The target is an AMP-binding protein from Methylobacterium, and the chain shown may be a single domain of it.

Target sequence: MHFALDRRAEPDPAFAPPPLRLADAGGTPSGERRNRYARWALHEGLGEGDVVALLMRNQPDLLAIWQGLGSVGVTVAPLDLTLRGAALARSLDAIGPRHLFVDAGLAEILCGVQGLVSVQPLVWWHGGADFARIDLEIAEYDDAPLDPQESAPRRA

Its site combines a hydrophobic helical face, exposed backbone along a neighbouring strand, and loops bearing charged residues. The binder is a miniprotein of 68 residues.

Starting binder: QDKKYFISEEEFEAFKTKFLEFVESFIEQYKDEEEWSEEDIAEIREDAEDQLERYKKSGIFVNLEELQ

Predicted complex (target, then binder):
Amino acid sequence: MHFALDRRAEPDPAFAPPPLRLADAGGTPSGERRNRYARWALHEGLGEGDVVALLMRNQPDLLAIWQGLGSVGVTVAPLDLTLRGAALARSLDAIGPRHLFVDAGLAEILCGVQGLVSVQPLVWWHGGADFARIDLEIAEYDDAPLDPQESAPRRA
Amino acid sequence: QDKKYFISEEEFEAFKTKFLEFVESFIEQYKDEEEWSEEDIAEIREDAEDQLERYKKSGIFVNLEELQ
Repeated sequence: MHFALDRRAEPDPAFAPPPLRLADAGGTPSGERRNRYARWALHEGLGEGDVVALLMRNQPDLLAIWQGLGSVGVTVAPLDLTLRGAALARSLDAIGPRHLFVDAGLAEILCGVQGLVSVQPLVWWHGGADFARIDLEIAEYDDAPLDPQESAPRRA
Repeated sequence: QDKKYFISEEEFEAFKTKFLEFVESFIEQYKDEEEWSEEDIAEIREDAEDQLERYKKSGIFVNLEELQ
């Protein structure tokens, strides 16, 4: 279930980070994870002209997301983590994302824009939550290098 | 329906400078822990240029100062 925004956005005041690190939990190289993110994006019908926004702190998996989605032509828009409330909502409305990835530790920030934002991206958690986890969802997708027909052209 | 925003060339160049500075800072922060090769780093830079072109083409302006 990927559209129940209120449940995805509910903060847990005692929220703790996940007990396992994604990059070190079995040695999956970032290149392999990027291909899973890319295939997730293709399955969702994303490509050139589409935007995925990130409400995420710097971390190695941010690179996998950025490179993976970029490889199929998606614009990846990392959000300014200092923005709150109406300012964050205006940024989201200007960006117009189809999907929004949110670090579970930043759920409080996302809650602050409810009722202020006009766009309605599908919200995915990164880490922490028990459902709608983009970092686990990608396990359903092949990590092999993309075929040329799957990839977006490089810059001309 | 029509784009109402104009990004001057000066505004985009300022954004590009900050974005590329962020990319270099990100590389420096993680390259040793992730054991990135020179080829990995070169690819990260190329991917950054690809995203910059998408930002320019779409007119998206993002503030990336907090991404350090």

The binder's first helix lies against target N58, Q59, P60, L63 and W66. Its second helix runs past target R154 and R155 to the strand around T75, and its C-terminal loop approaches target D80. Each variant is built on, and compared with, the best design so far, called the incumbent. Every structure and outcome here is computed, and none comes from a binding measurement.

## Variant 1: position 66

Per the model, E66->K probably boosts affinity for the target. In the binder's C-terminal loop, E66 rests against target D80 and T82, placing negative charge beside negative charge. Lysine only grazes D80, so relief of repulsion is a likelier explanation than a new ion pair. Binder E46 also gains a salt bridge to target R154. This variant becomes the incumbent.

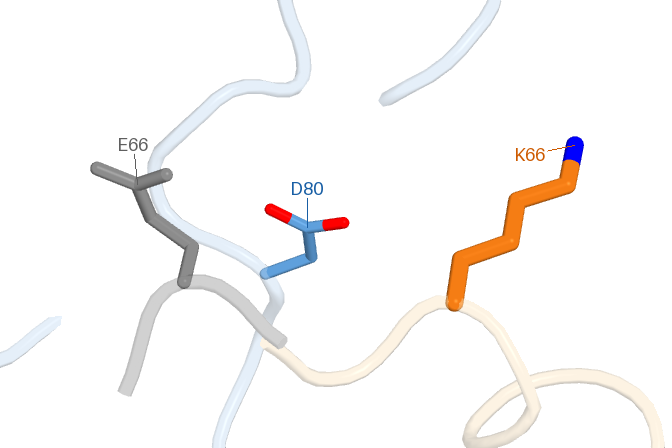
E66->K beside target D80, with the old side chain gray, the new one orange and target residues blue. Only one of the repeated predictions is pictured each time, with dashes for its possible hydrogen bonds; only those that persist from model to model count as bonds in the text.

## Variant 2: position 63

With N63->H, predicted binding holds about level. In the same loop, asparagine leans on target I95, whereas histidine meets target A94 and forms a backbone hydrogen bond with target S91. The exchange appears to be an even one, and the incumbent stays.

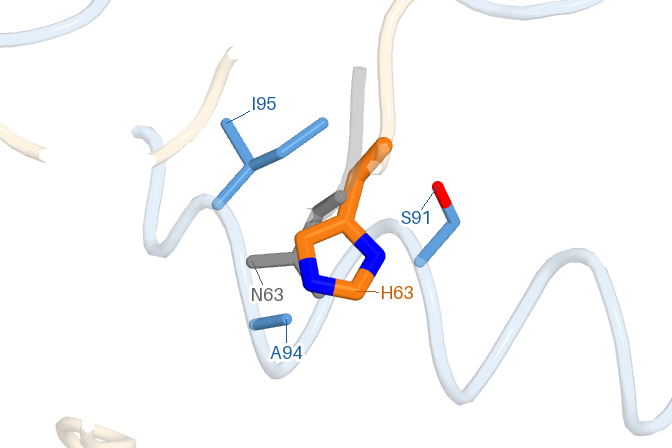
N63->H with target S91, A94 and I95.

## Variant 3: positions 49, 54 and 63

The binder is modified through E49->K/R54->Q/N63->D, and its predicted affinity falls steeply. The model cannot place this variant reliably, so only the old contacts offer clues. In the second helix, R54 hydrogen-bonds to the backbone of target G70 and G73, which a shorter glutamine may not reach. E49 lies against target R155, where lysine could be repelled, and N63 touches target I95. No single mutation can be blamed.

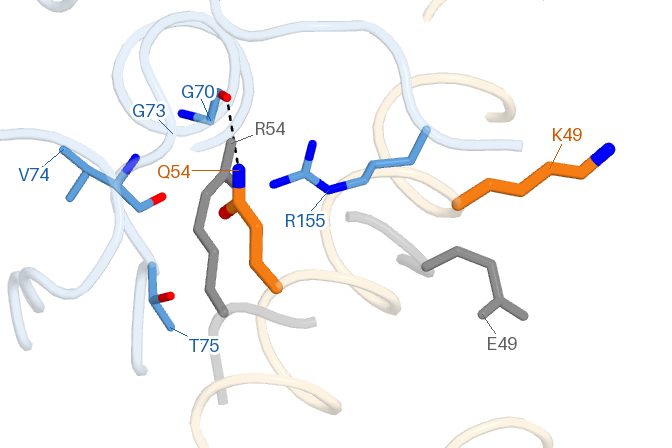
R54->Q and E49->K with target G70, G73, V74, T75 and R155.

## Variant 4: positions 49 and 50

When introduced into the second helix, E49->L/D50->K is predicted to impair binding. Binder D50 forms salt bridges with target R154 and R155, and E49 flanks R155. Neither replacement keeps a stable contact, the binder moves, and its E46 and D47 lose their bridges to R154. Making an acidic patch more positive plausibly spoils its match with the arginines.

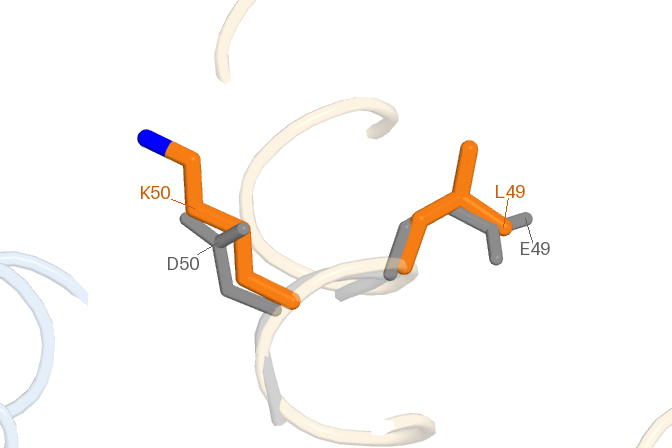
Close-up of D50->K and E49->L on the binder.

## Variant 5: positions 30, 50 and 51

After Y30->Q/D50->W/Q51->F, the binder is expected to show a large loss in affinity, and its placement is uncertain. The mutations remove the Y30 ring from target N58, Q59 and P60, the D50 charge from the target arginines, and the Q51 amide from the backbone of target V74 and V76. Phenylalanine cannot supply that amide's hydrogen bonds, though any of these changes could contribute.

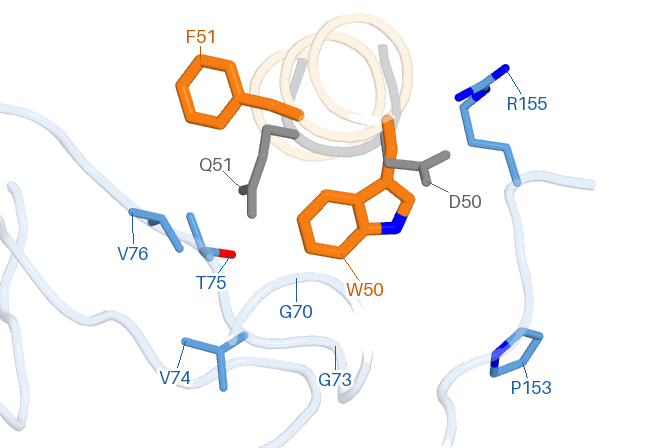
Q51->F and D50->W with target V74, T75, V76 and R155.

## Variant 6: position 30

Per the model, Y30->F probably leaves affinity about the same. This first-helix residue loses its hydrogen bond to the backbone of target N58, but its ring still covers N58, Q59 and P60. The hydroxyl therefore seems dispensable, perhaps because water serves that backbone equally well. The incumbent is retained.

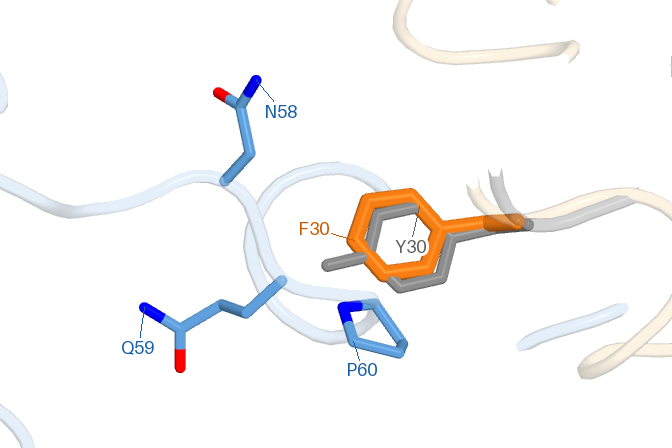
Y30->F with target N58, Q59 and P60.

## Variant 7: positions 26, 55 and 68

With F26->Y/Y55->L/Q68->N, predicted binding worsens sharply, and no dependable complex emerges. Binder F26 nestles among target N58, Q59, L62 and L63, where an added hydroxyl may be hard to accommodate. Binder Y55 lies on target T75 and hydrogen-bonds to the V76 backbone, which leucine's side chain cannot do. The terminal Q68 has no lasting contact, making it the least likely cause.

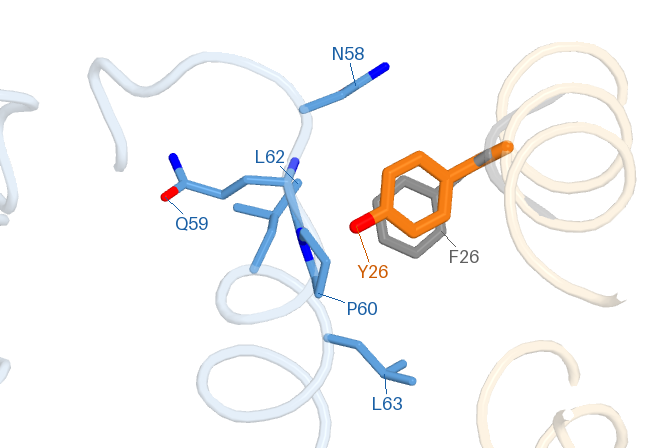
F26->Y with target N58, Q59, P60, L62 and L63.

## Variant 8: positions 29, 50 and 54

The mutations Q29->N/D50->S/R54->Y alter both helices, and predicted affinity drops heavily. The new contacts cannot be modelled with confidence. Binder Q29 only brushes target N58, so suspicion falls on the others: serine lacks the charge that pairs D50 with target R154 and R155, and tyrosine cannot mimic the guanidinium that R54 offers to the target backbone.

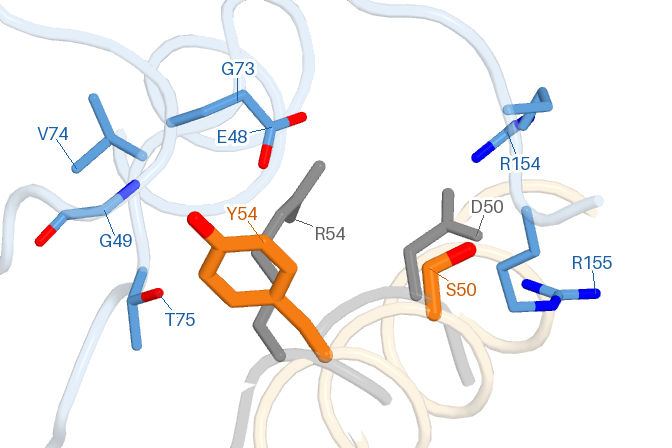
R54->Y and D50->S with target G73, V74, T75, R154 and R155.

## Variant 9: positions 22 and 26

When introduced into the first helix, F22->L/F26->V is predicted to weaken binding greatly. Leucine scarcely reaches target N58, which F22 contacts, and valine keeps target N58 and L63 while losing Q59 and L62. The binder settles differently, and its E46 and D47 part from target R154. The smaller side chains may underfill this surface, displacing the second helix in turn.

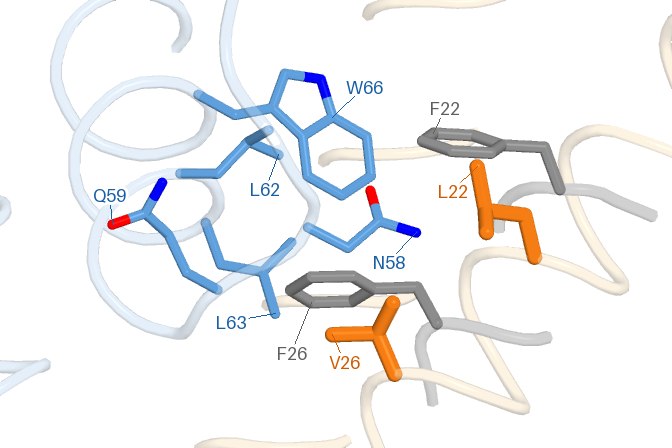
F26->V and F22->L with target N58, Q59, L62, L63 and W66.

## Variant 10: positions 30 and 54

After Y30->F/R54->Q, modelled affinity lies far below the incumbent's. Since Y30->F alone is neutral, R54->Q is the probable cause. Glutamine loses the hydrogen bonds to target G70 and G73 and merely skims G73 to T75, while binder Q51 loses its hydrogen bond to target V74. Arginine's reach and hydrogen-bond donors seem to secure this whole region.

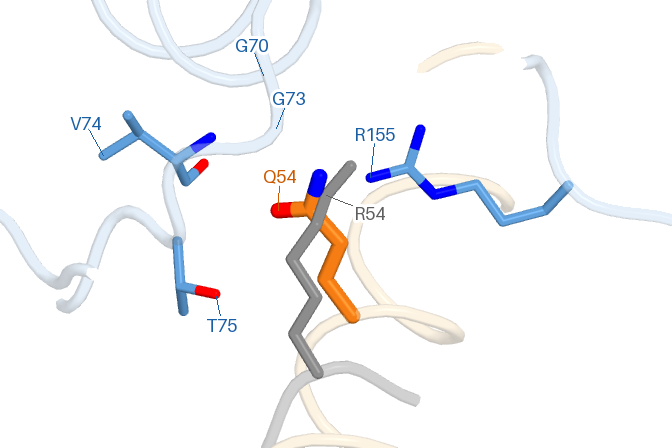
R54->Q with target G70, G73, V74, T75 and R155.

## Variant 11: positions 22 and 63

Per the model, F22->T/N63->F probably makes little difference to affinity. Threonine gives up the contact with target N58, while the new loop phenylalanine spans target A94 and I95. A loss and a gain may cancel, or both may be minor. Either way, a ring at binder position 22 is not essential here. The variant is not kept.

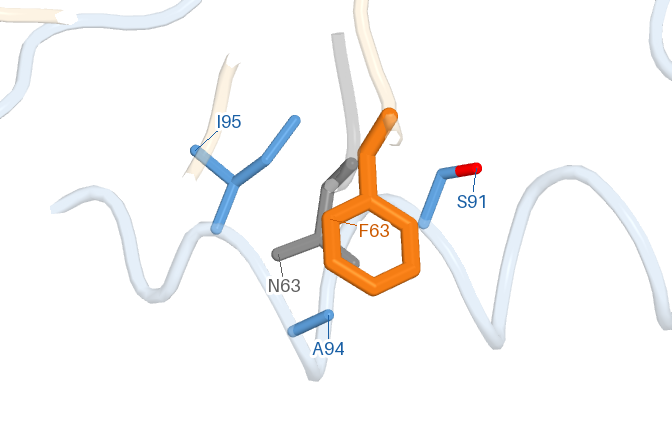
N63->F with target S91, A94 and I95.

## Variant 12: positions 22, 30 and 50

With F22->T/Y30->L/D50->E, predicted binding deteriorates severely. The binder is repositioned: T22 leaves target N58, L30 finds no lasting partner, and F26 loses target N58 and L62. E50 still bridges to target R154 but no longer to R155. Shrinking both aromatic neighbours of F26 at once may loosen the first helix, although the mutations are not separated.

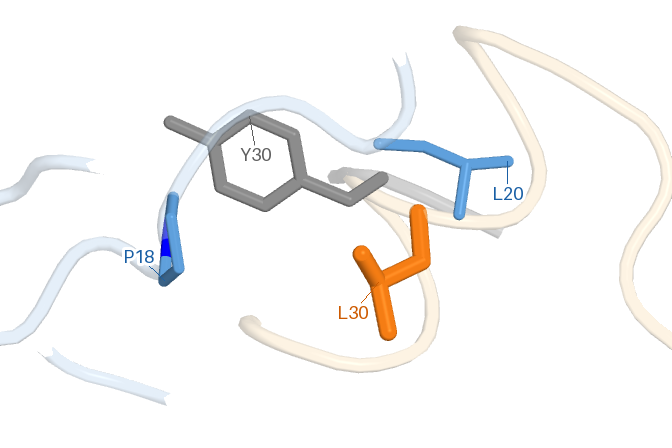
Y30->L with target P18 and L20.

## Variant 13: positions 26, 46 and 51

The binder is modified through F26->W/E46->Q/Q51->Y, and its predicted affinity falls a long way, with no trustworthy binding arrangement. Tryptophan may crowd target L62 and L63, glutamine cannot keep the E46 salt bridge to target R154, and tyrosine is ill-shaped to replace the Q51 amide against target V74 and V76. Their individual shares are unknown.

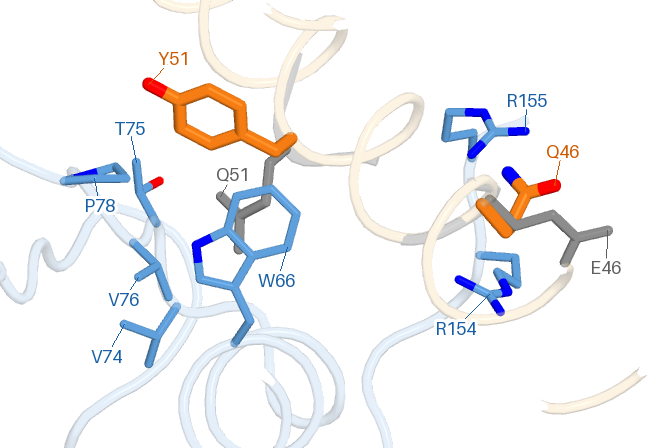
Q51->Y and E46->Q with target W66, V74, T75, V76, R154 and R155.

## Variant 14: positions 22, 50 and 66

When introduced together, F22->Y/D50->E/K66->P has little predicted effect on binding. Tyrosine adds a hydrogen bond to target N58. Glutamate keeps the salt bridge to target R154 and touches R155 without bridging to it, so a longer acid can be tolerated. Proline leaves target D80, consistent with position 66 mainly needing to avoid negative charge. The incumbent stands.

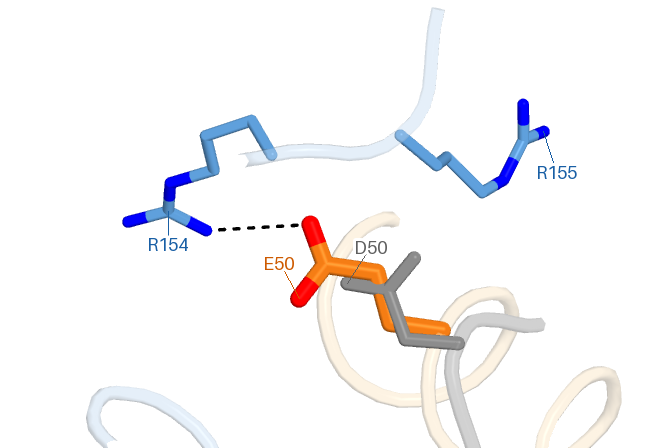
D50->E with target R154 and R155.

## Variant 15: position 65

After E65->M, the binder is expected to roughly match the incumbent in affinity. Neither glutamate nor methionine at this loop position keeps a contact with the target, so the added hydrophobic surface apparently has nothing to bury itself against. The mutation is not carried forward.

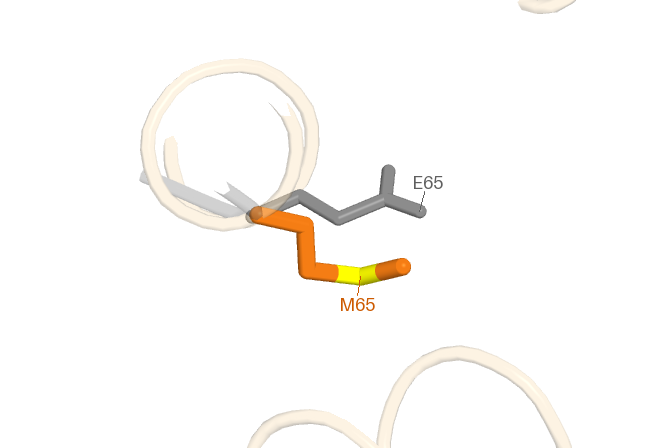
Close-up of E65->M on the binder.

## Variant 16: positions 22, 30 and 63

Per the model, F22->Y/Y30->F/N63->H probably raises affinity. Y22 hydrogen-bonds to target N58 as F30 gives up its bond to that residue's backbone. H63 lies against target A94 and I95, and binder L64 also reaches I95. Y30->F and N63->H are each neutral alone, and F22->Y is part of an earlier neutral variant, so the benefit may depend on the combination. This becomes the incumbent.

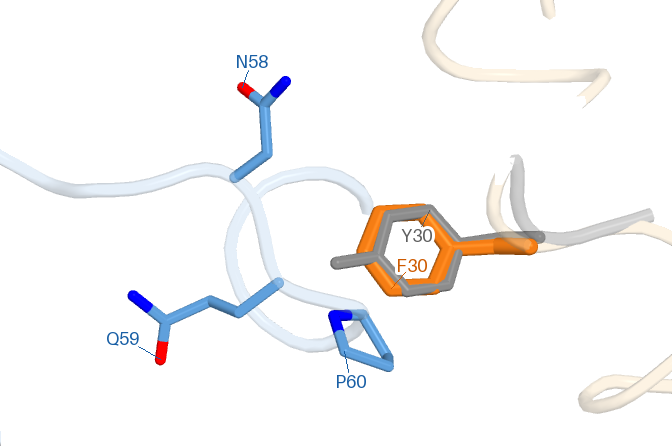
Y30->F with target N58, Q59 and P60.

## Variant 17: positions 30 and 67

With F30->L/L67->F, predicted binding improves. Leucine releases target N58 but keeps Q59 and P60. Unlike in variant 12, it stays engaged, perhaps because position 22 is now aromatic. In the loop, L67 has no stable partner, whereas F67 rests on target P78, a favourable pairing of aromatic ring and proline. Binder E65 also gains contact with target L83 and a hydrogen bond to target S91. Better seating of the loop may explain the gain, though neither mutation is tested alone. Both enter the incumbent.

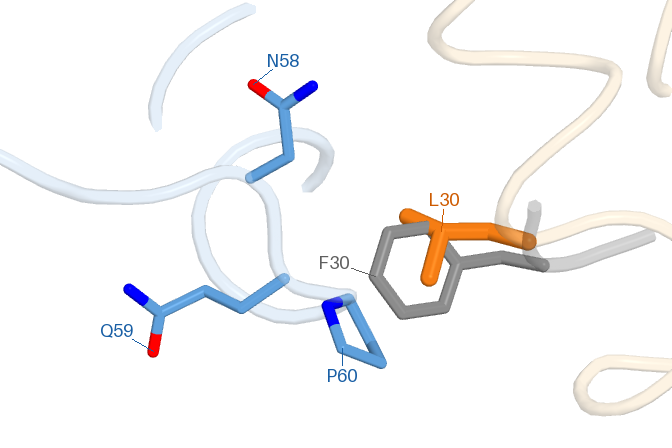
F30->L with target N58, Q59 and P60.

## Variant 18: position 40

The binder is modified through D40->M, and its predicted affinity holds steady. Early in the second helix, aspartate only grazes target L22, and methionine makes similarly glancing contact with target S30, L63 and Q67. Neither seems buried enough to matter, and the incumbent is unchanged.

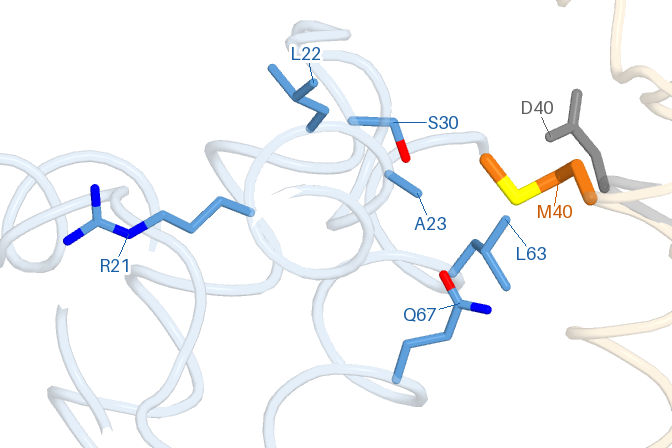
D40->M with target L22, S30, L63 and Q67.

## The resulting design

The best design overall is variant 17, which carries F22->Y/Y30->L/N63->H/E66->K/L67->F relative to the start. It is predicted to bind far better than the starting binder, and its interface is modelled with confidence.

Final binder: QDKKYFISEEEFEAFKTKFLEYVESFIEQLKDEEEWSEEDIAEIREDAEDQLERYKKSGIFVHLEKFQ

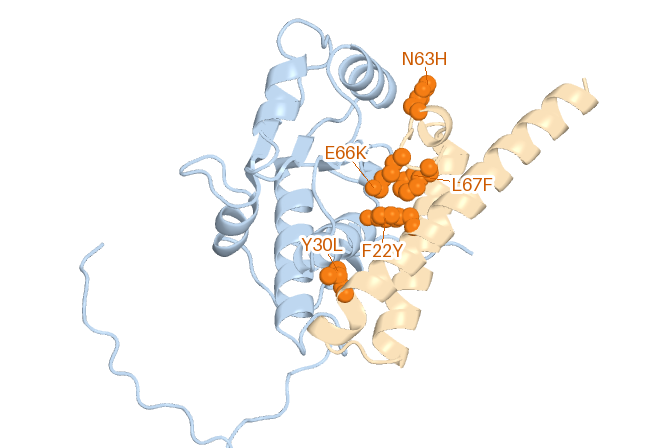
The final complex, with the target pale blue, the binder pale orange and the side chains that differ from the start as orange spheres.

## What the target asks of a binder

On the second helix, the predictions favor acids at binder positions 46, 47 and 50, facing target R154 and R155. They also favor Q51, R54 and Y55, which hydrogen-bond to the target backbone between G70 and V76. Among these, the case for R54 is clearest, since the others are changed only in groups or not at all.

On the first helix, they favor F26 against target L62 and L63, supported by F19, W36 and I44 on the same hydrophobic face. Tyrosine at 22 can hydrogen-bond to target N58, and position 30 needs a hydrophobic side chain over target P60 but no hydroxyl. In the C-terminal loop, the preferred combination puts H63 by target A94, a non-acidic residue at 66 by target D80, and F67 on target P78.

The predictions argue against positive charge facing the target arginines, shortening R54, putting aromatics in place of Q51, and shrinking several first-helix rings together. Methionine at the peripheral positions 40 and 65 brings no predicted benefit.